Client: A glutamate sits amid leucines and isoleucines on the helical face of my target, a thioredoxin family protein from Clostridia. I have a 70-residue minibinder for that site and some mutations to ask about, all of them in the binder.

The target is: MKGENEKLNLEETMKVKVTIVTLKEPCSACLILNNLVKEIMAKLQNEFNNLDIQYLELSSLAKVHEIEGLEVEKFPAIIVNDEQVTAGELPDINYLISAIEWGSERHE

The starting binder is: SRRKRRLRRRLRRARRRLRLKLYRAGGSSSAAADLEDILEIAEKLLDQLDDYDDDIAESFIDQFEAAVAA

Folding the sequences together gives this model.
Amino acid sequence: MKGENEKLNLEETMKVKVTIVTLKEPCSACLILNNLVKEIMAKLQNEFNNLDIQYLELSSLAKVHEIEGLEVEKFPAIIVNDEQVTAGELPDINYLISAIEWGSERHE
Amino acid sequence: SRRKRRLRRRLRRARRRLRLKLYRAGGSSSAAADLEDILEIAEKLLDQLDDYDDDIAESFIDQFEAAVAA
């Protein structure tokens, strides 16, 4: 089965962890972005049944080193498994979906 | 689509009003800095509007319109 039928592997849906990192006291623009990210993730959770969405709210930057996959310390940050796809800007929806689709597939 | 054209028109109007609000604020206050950041997001959304779901885009535009009203 493994390596025999890629169609079976492509039909197998892997769990994808999406980590959303925000600041406890965001600026006005950050608040708008935070709200957008919540709307996007709610939509995507309806479209993908394999998402494990985790929201992390930081009161300070002291613990950012403990966040796996956070490479650019700009918020809100969206991390798909361990790849950061957004850093404090309007998300690229097509790229975000592509990262989730890639993570949903079994890879070896 | 017809809805996406309406949303684009609303977003352009909100952007225009945010620009006026920023101009009237003078440009050296913390309120002006916030308006500049909000305006930049609105401009980026205009560039990517077709990539966004209509309901999500509308929610975003509602927030920009609220920022103008405040």

Consultant: All structures and binding effects here are computed, not measured, and each verdict reflects how a predictive model rates the interface. Every candidate is made from the running best and compared with it, beginning with your starting binder.

Client: Ile56, in helix 3, rests against the target's Glu39, Ile40 and Lys43. Would you class Ile56Leu as affinity-enhancing, affinity-reducing or neutral?

Consultant: Affinity-enhancing, by prediction, so it becomes the running best. Leu56 keeps target Glu39 and Lys43, while target Ile40 now meets the binder's Phe60. Phe60 gives up target Ile32 and Leu90, and binder Tyr52 leaves target Leu36. Leucine generally suits a helix better than isoleucine, which may help, though the contacts alone don't explain the gain.

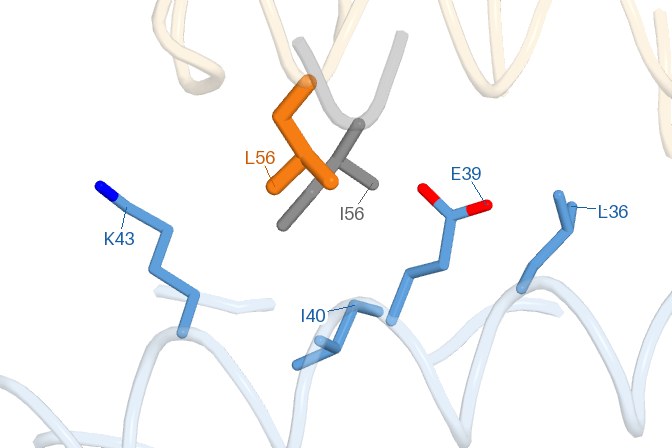
Ile56Leu, with the old side chain in gray, the new one in orange, and target Leu36, Glu39, Ile40 and Lys43 in blue. Throughout, dashed lines are the polar contacts of just the one model drawn; the discussion ignores those that don't recur across predictions.

Client: Further along helix 3, Gln63 only grazes target Asn35, Leu36 and Glu39. How does the Gln63Ile candidate bind compared with the running best?

Consultant: It is predicted to bind more tightly, and the mutation is carried forward. Ile63 settles against those same residues, and binder Ser59 now leans on target Glu39, although binder Tyr52 loses target Ile40. A compact hydrophobic side chain probably fits the surface formed by the target's Leu36 and the carbon portions of its polar neighbours.

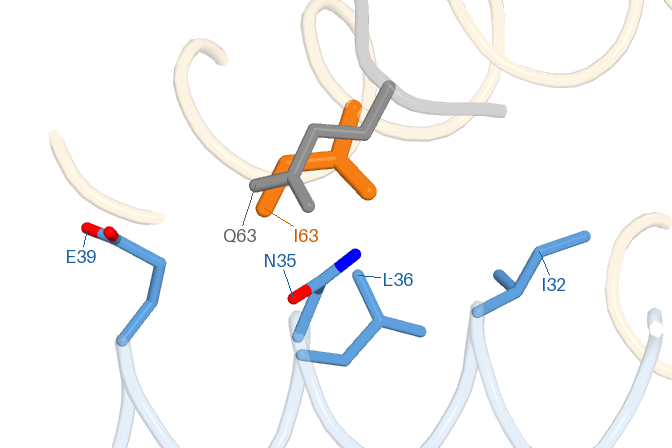
Gln63Ile beside target Ile32, Asn35, Leu36 and Glu39.

Client: Arg12, in helix 1, has no lasting contact with the target. Any binding penalty from Arg12Lys?

Consultant: None is predicted, and no bonus either, so Arg12 stays. Lysine keeps the positive charge and likewise finds no partner, so the target presumably sees little difference.

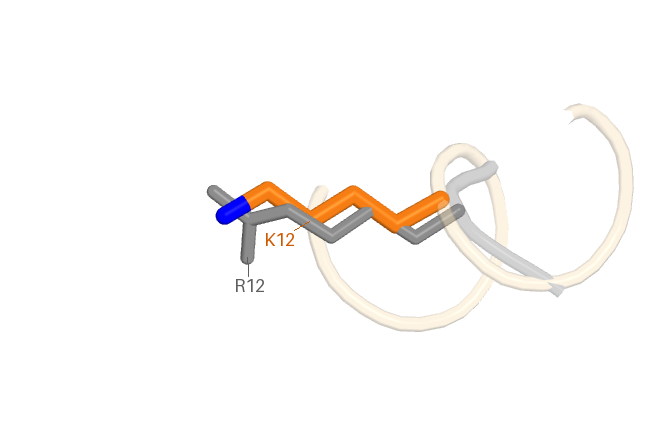
Arg12Lys, with no target residue near enough to draw.

Client: Asp53, in the loop before helix 3, forms a salt bridge with target Lys43. Briefly, what does Asp53Asn do to binding?

Consultant: It impairs predicted binding, and Asp53 is kept. Asn53 only brushes that lysine. Asparagine is about the size of aspartate but uncharged, so the lost charge pairing is the likely cost.

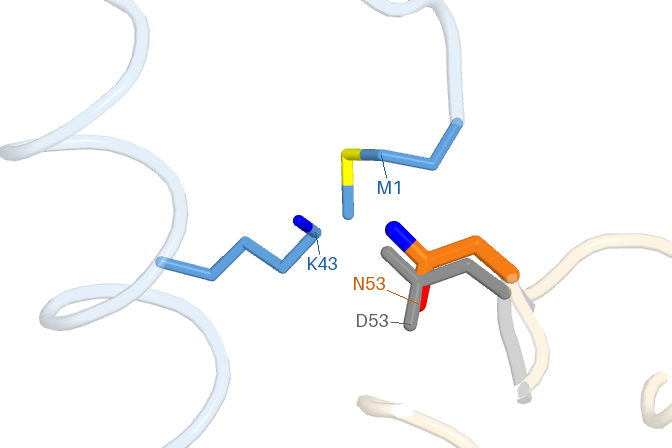
Asp53Asn with target Met1 and Lys43.

Client: Gly27 lies in a binder loop and makes no steady contact with the target. Following Gly27Pro, how does the candidate compare with the running best?

Consultant: It is expected to bind comparably, and the glycine stays. Proline restricts the backbone, but Pro27 doesn't engage the target either, and any stiffening seems not to matter at the interface.

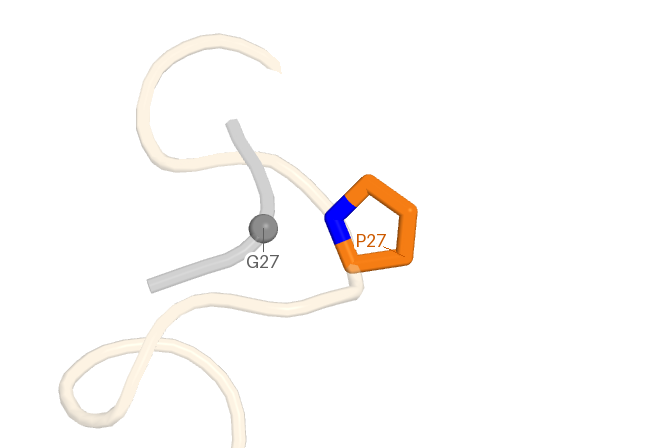
Gly27Pro, with no target residue within drawing distance.

Client: Leu20, in helix 1, has no regular target partner, while Ala67, in helix 3, sits against target Ile32. True or false: Leu20Glu together with Ala67Gly makes a weaker binder.

Consultant: False, it is modelled as a stronger one, and both mutations join the running best. Glu20 stays off the target, Gly67 hardly reaches target Ile32, and binder Lys44 gains contact with target Leu90. Glutamate might favor the arginine-rich first helix, but the contacts offer no clear explanation, and neither mutation can be credited alone.

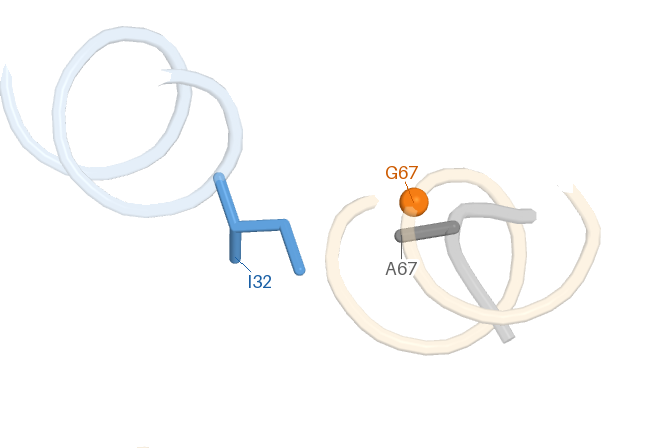
Ala67Gly next to target Ile32.

Client: Back at Asp53, which pairs with target Lys43 and also lies near the like-charged target Glu47, how would you classify the effect of Asp53Tyr on affinity?

Consultant: Strongly affinity-reducing, as computed, so it is set aside. The candidate has no reliable predicted placement on the target, so its contacts can't be read. Losing the charge while adding a bulky ring plausibly disrupts this loop's fit.

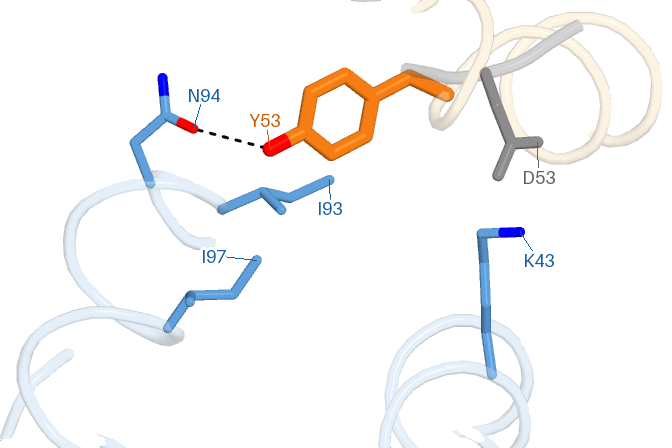
Asp53Tyr with target Lys43, Ile93, Asn94 and Ile97.

Client: Asp37, in helix 2, just skims target Ala29. Describe how Asp37Ser binds relative to the running best.

Consultant: In the prediction it binds much as the running best does, and it isn't adopted. Ser37 makes the same glancing contact, which suggests the charge here contributes little.

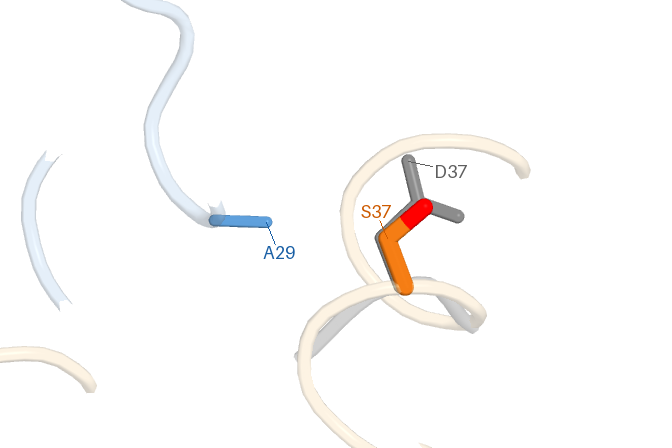
Asp37Ser near target Ala29.

Client: Ser59, in helix 3, lies against target Glu39 and hydrogen-bonds to it. Is there a binding penalty for Ser59Arg?

Consultant: Yes, a large predicted penalty, so Ser59 remains. No trustworthy bound arrangement emerges for this candidate. Arginine looks like a natural partner for glutamate, but serine is already close enough to bond, and a much longer side chain may simply lack room.

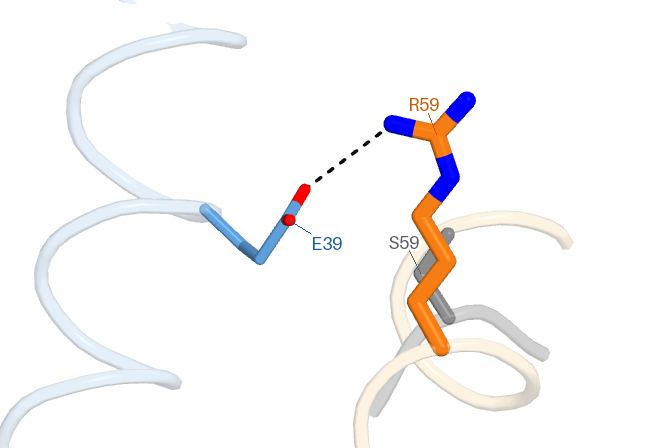
Ser59Arg alongside target Glu39.

Client: Gln48, in helix 2, lightly touches target Leu90, Pro91, Asp92 and Ile93. In brief: Gln48Asp and binding?

Consultant: No real effect is predicted, and Gln48 stays. The shorter aspartate makes no sustained contact with the target, so those light touches appear to be worth little in this design.

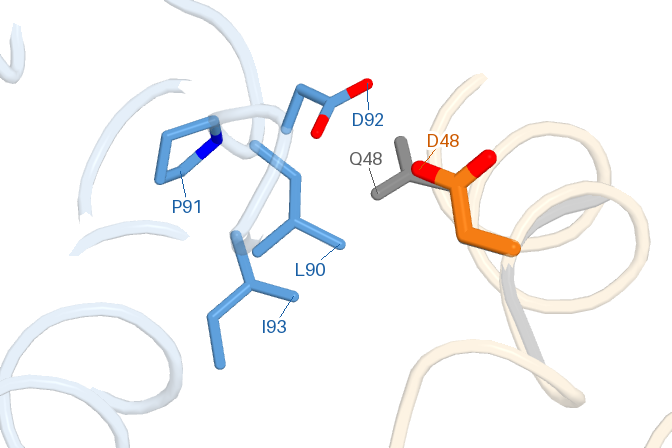
Gln48Asp with target Leu90, Pro91, Asp92 and Ile93.

Client: Ile63 nestles against target Asn35, Leu36 and Glu39. After Ile63Gln, which restores the starting residue, how does binding compare with the running best?

Consultant: It is predicted to be far worse, so Ile63 is retained. Gln63 touches and hydrogen-bonds to target Glu39 but lets go of Asn35 and Leu36, and binder Ser59 loses its packing against that glutamate. The hydrogen bond apparently cannot repay the lost hydrophobic fit.

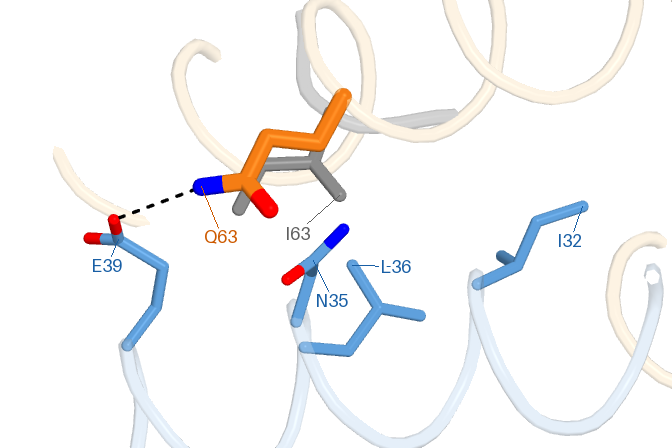
Ile63Gln beside target Ile32, Asn35, Leu36 and Glu39.

Client: Take that same Ile63, with the same target partners. True or false: Ile63Asn weakens binding.

Consultant: True, the computed binding is much weaker, and isoleucine stays. Asn63 offers only a hydrogen bond to target Glu39. Elsewhere, binder Phe64 picks up target Ile32 and binder Lys44 loses target Leu90. Both amides bond to the glutamate and both fare poorly, which points to nonpolar packing as this position's job.

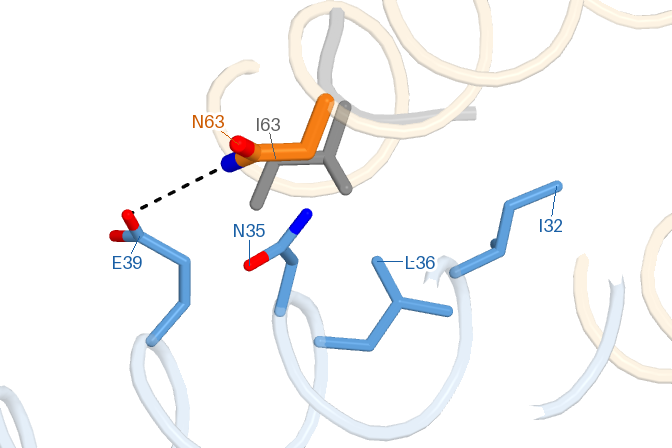
Ile63Asn beside target Ile32, Asn35, Leu36 and Glu39.

Client: Asp51, at the end of helix 2, makes faint contact with target Ile93 and Asn94. Does Asp51Ala enhance affinity, reduce it or count as neutral?

Consultant: It is predicted to be neutral, leaving the running best unchanged. Ala51 keeps just a slight touch on target Asn94, so this position seems peripheral.

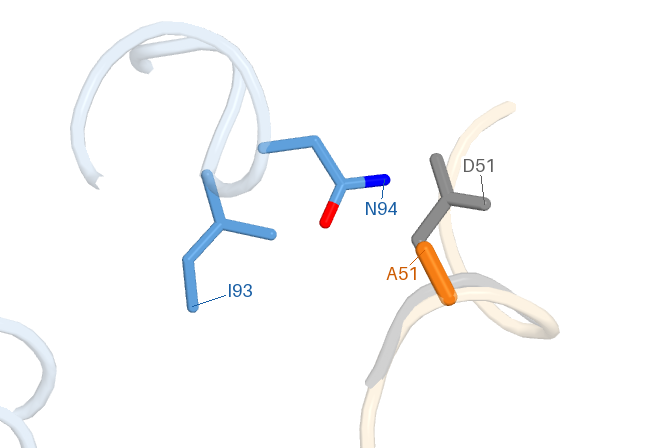
Asp51Ala near target Ile93 and Asn94.

Client: Leu45, in helix 2, presses against target Leu90. How does Leu45Trp bind next to the running best?

Consultant: Far more weakly, according to the prediction, so it is dropped. Trp45 still meets target Leu90, but binder Lys44 loses both that leucine and its salt bridge to target Glu89, and binder Ile41 loses target Ile32. The large ring probably props its neighbours away from the surface.

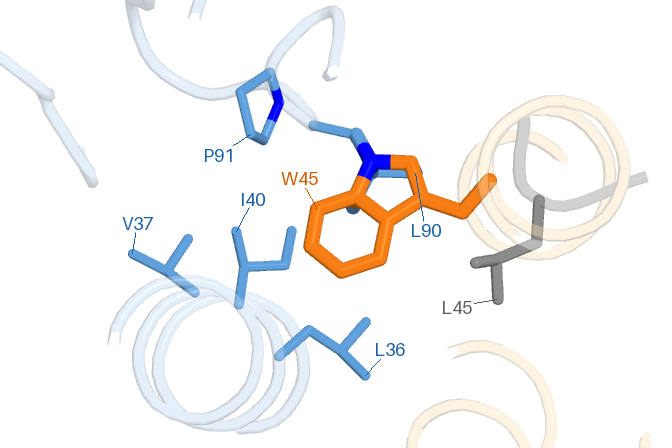
Leu45Trp with target Leu36, Val37, Ile40, Leu90 and Pro91.

Client: One turn earlier, Ile41 fits against target Ala29, Ile32 and Leu33. Does Ile41Trp carry a binding penalty?

Consultant: Yes, a heavy one is expected, and Ile41 is kept. The candidate cannot be placed on the target with confidence. My inference is that this hydrophobic patch accommodates isoleucine but has too little space for tryptophan.

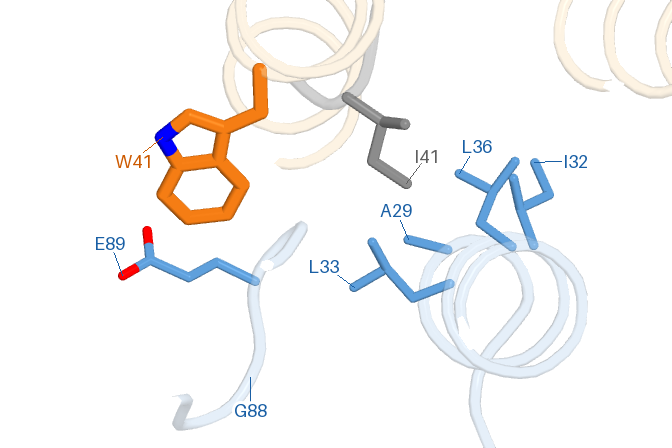
Ile41Trp laid onto the earlier design's pose, with target Ala29, Ile32, Leu33, Leu36, Gly88 and Glu89.

Client: Leu45 contacts target Leu90, and Asp53 bridges to target Lys43 near Glu47. In short, what do Leu45Met and Asp53Lys together do to binding?

Consultant: They have little predicted effect, and neither is carried forward. Met45 still rests on target Leu90, Lys53 forms a salt bridge with target Glu47, and binder Gln48 gains hydrogen bonds to the backbone of target Pro91 and Ile93. Position 53 may accept either charge because the target offers a partner for each. With paired mutations, though, a gain from one could hide a loss from the other.

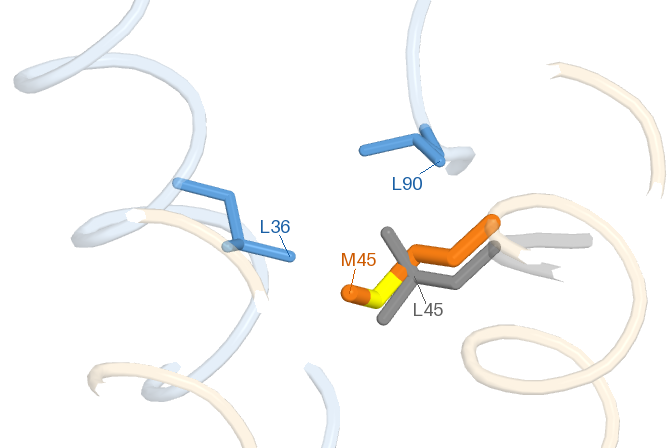
Leu45Met with target Leu36 and Leu90.

Client: Lys44, in helix 2, has a salt bridge to target Glu89 and lies along target Leu90. With Lys44Glu, how does the binder compare with the running best?

Consultant: Its modelled binding is comparable, so Lys44 stays. Glu44 sits near the like charge of target Glu89, yet keeps contact with Leu90 and hydrogen-bonds to its backbone. Binder Leu56 also loses target Glu39. The new bond may offset the losses, or the salt bridge may add little to begin with.

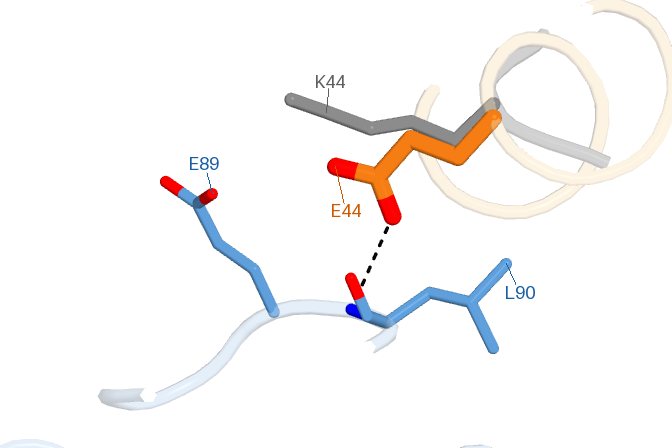
Lys44Glu next to target Glu89 and Leu90.

Client: Phe60, in helix 3, covers target Leu36, Glu39 and Ile40. True or false: Phe60Leu gives a weaker binder.

Consultant: False, it is predicted to be stronger, and it becomes the running best. Leu60 holds the same partners, while binder Gln48 gains hydrogen bonds to the backbone of target Pro91 and Ile93. The smaller side chain may let the binder seat more comfortably. Those bonds also appear in the neutral Leu45Met and Asp53Lys candidate, so they may not be the whole explanation.

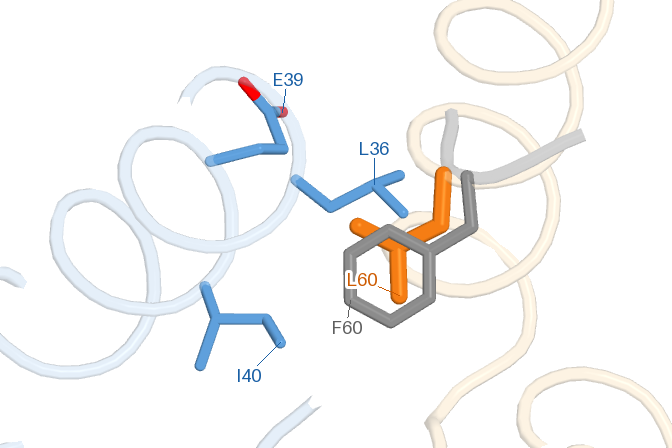
Phe60Leu with target Leu36, Glu39 and Ile40.

Client: Which design is best overall?

Consultant: That one, carrying Leu20Glu, Ile56Leu, Phe60Leu, Gln63Ile and Ala67Gly. It is predicted to bind far better than the start, and its interface is modelled with confidence.

Its sequence is: SRRKRRLRRRLRRARRRLREKLYRAGGSSSAAADLEDILEIAEKLLDQLDDYDDDLAESLIDIFEAGVAA

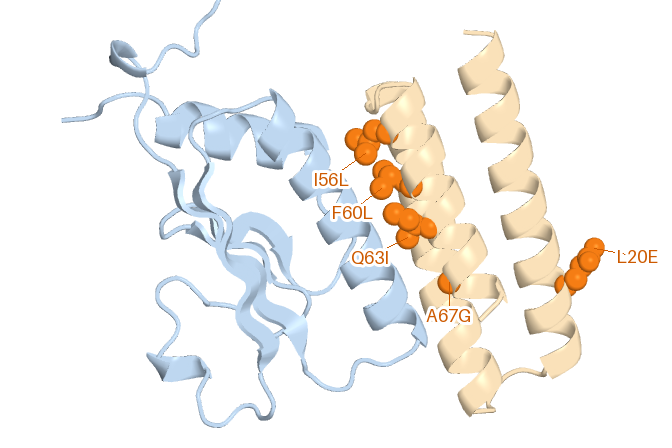
The whole final complex, with the target in pale blue, the binder in pale orange and the side chains that differ from the start as orange spheres.

Client: So what does this target want from a binder?

Consultant: The predictions favor medium-sized aliphatic side chains along two helices. In helix 2, binder Ile38 and Ile41 cover target Ala29 and Ile32, with Ile41 also reaching target Leu33, and binder Leu45 meets target Leu90. In helix 3, binder Leu56, Leu60 and Ile63 follow the target helix across Asn35, Leu36, Glu39, Ile40 and Lys43.

Around that core, they favor a small hydrogen-bonding residue at binder position 59, facing target Glu39, and a charged one at 53, where aspartate pairs with target Lys43. Binder Lys44 and Gln48 add polar contacts around the target's loop, though each tolerates an acidic replacement in the design where it is tried. The single mutations at binder positions 12, 27, 37 and 51 make little difference.

The predictions argue against tryptophan at binder positions 41 and 45, arginine at 59, uncharged asparagine or tyrosine at 53, and an amide at 63, even one that hydrogen-bonds to the target's Glu39.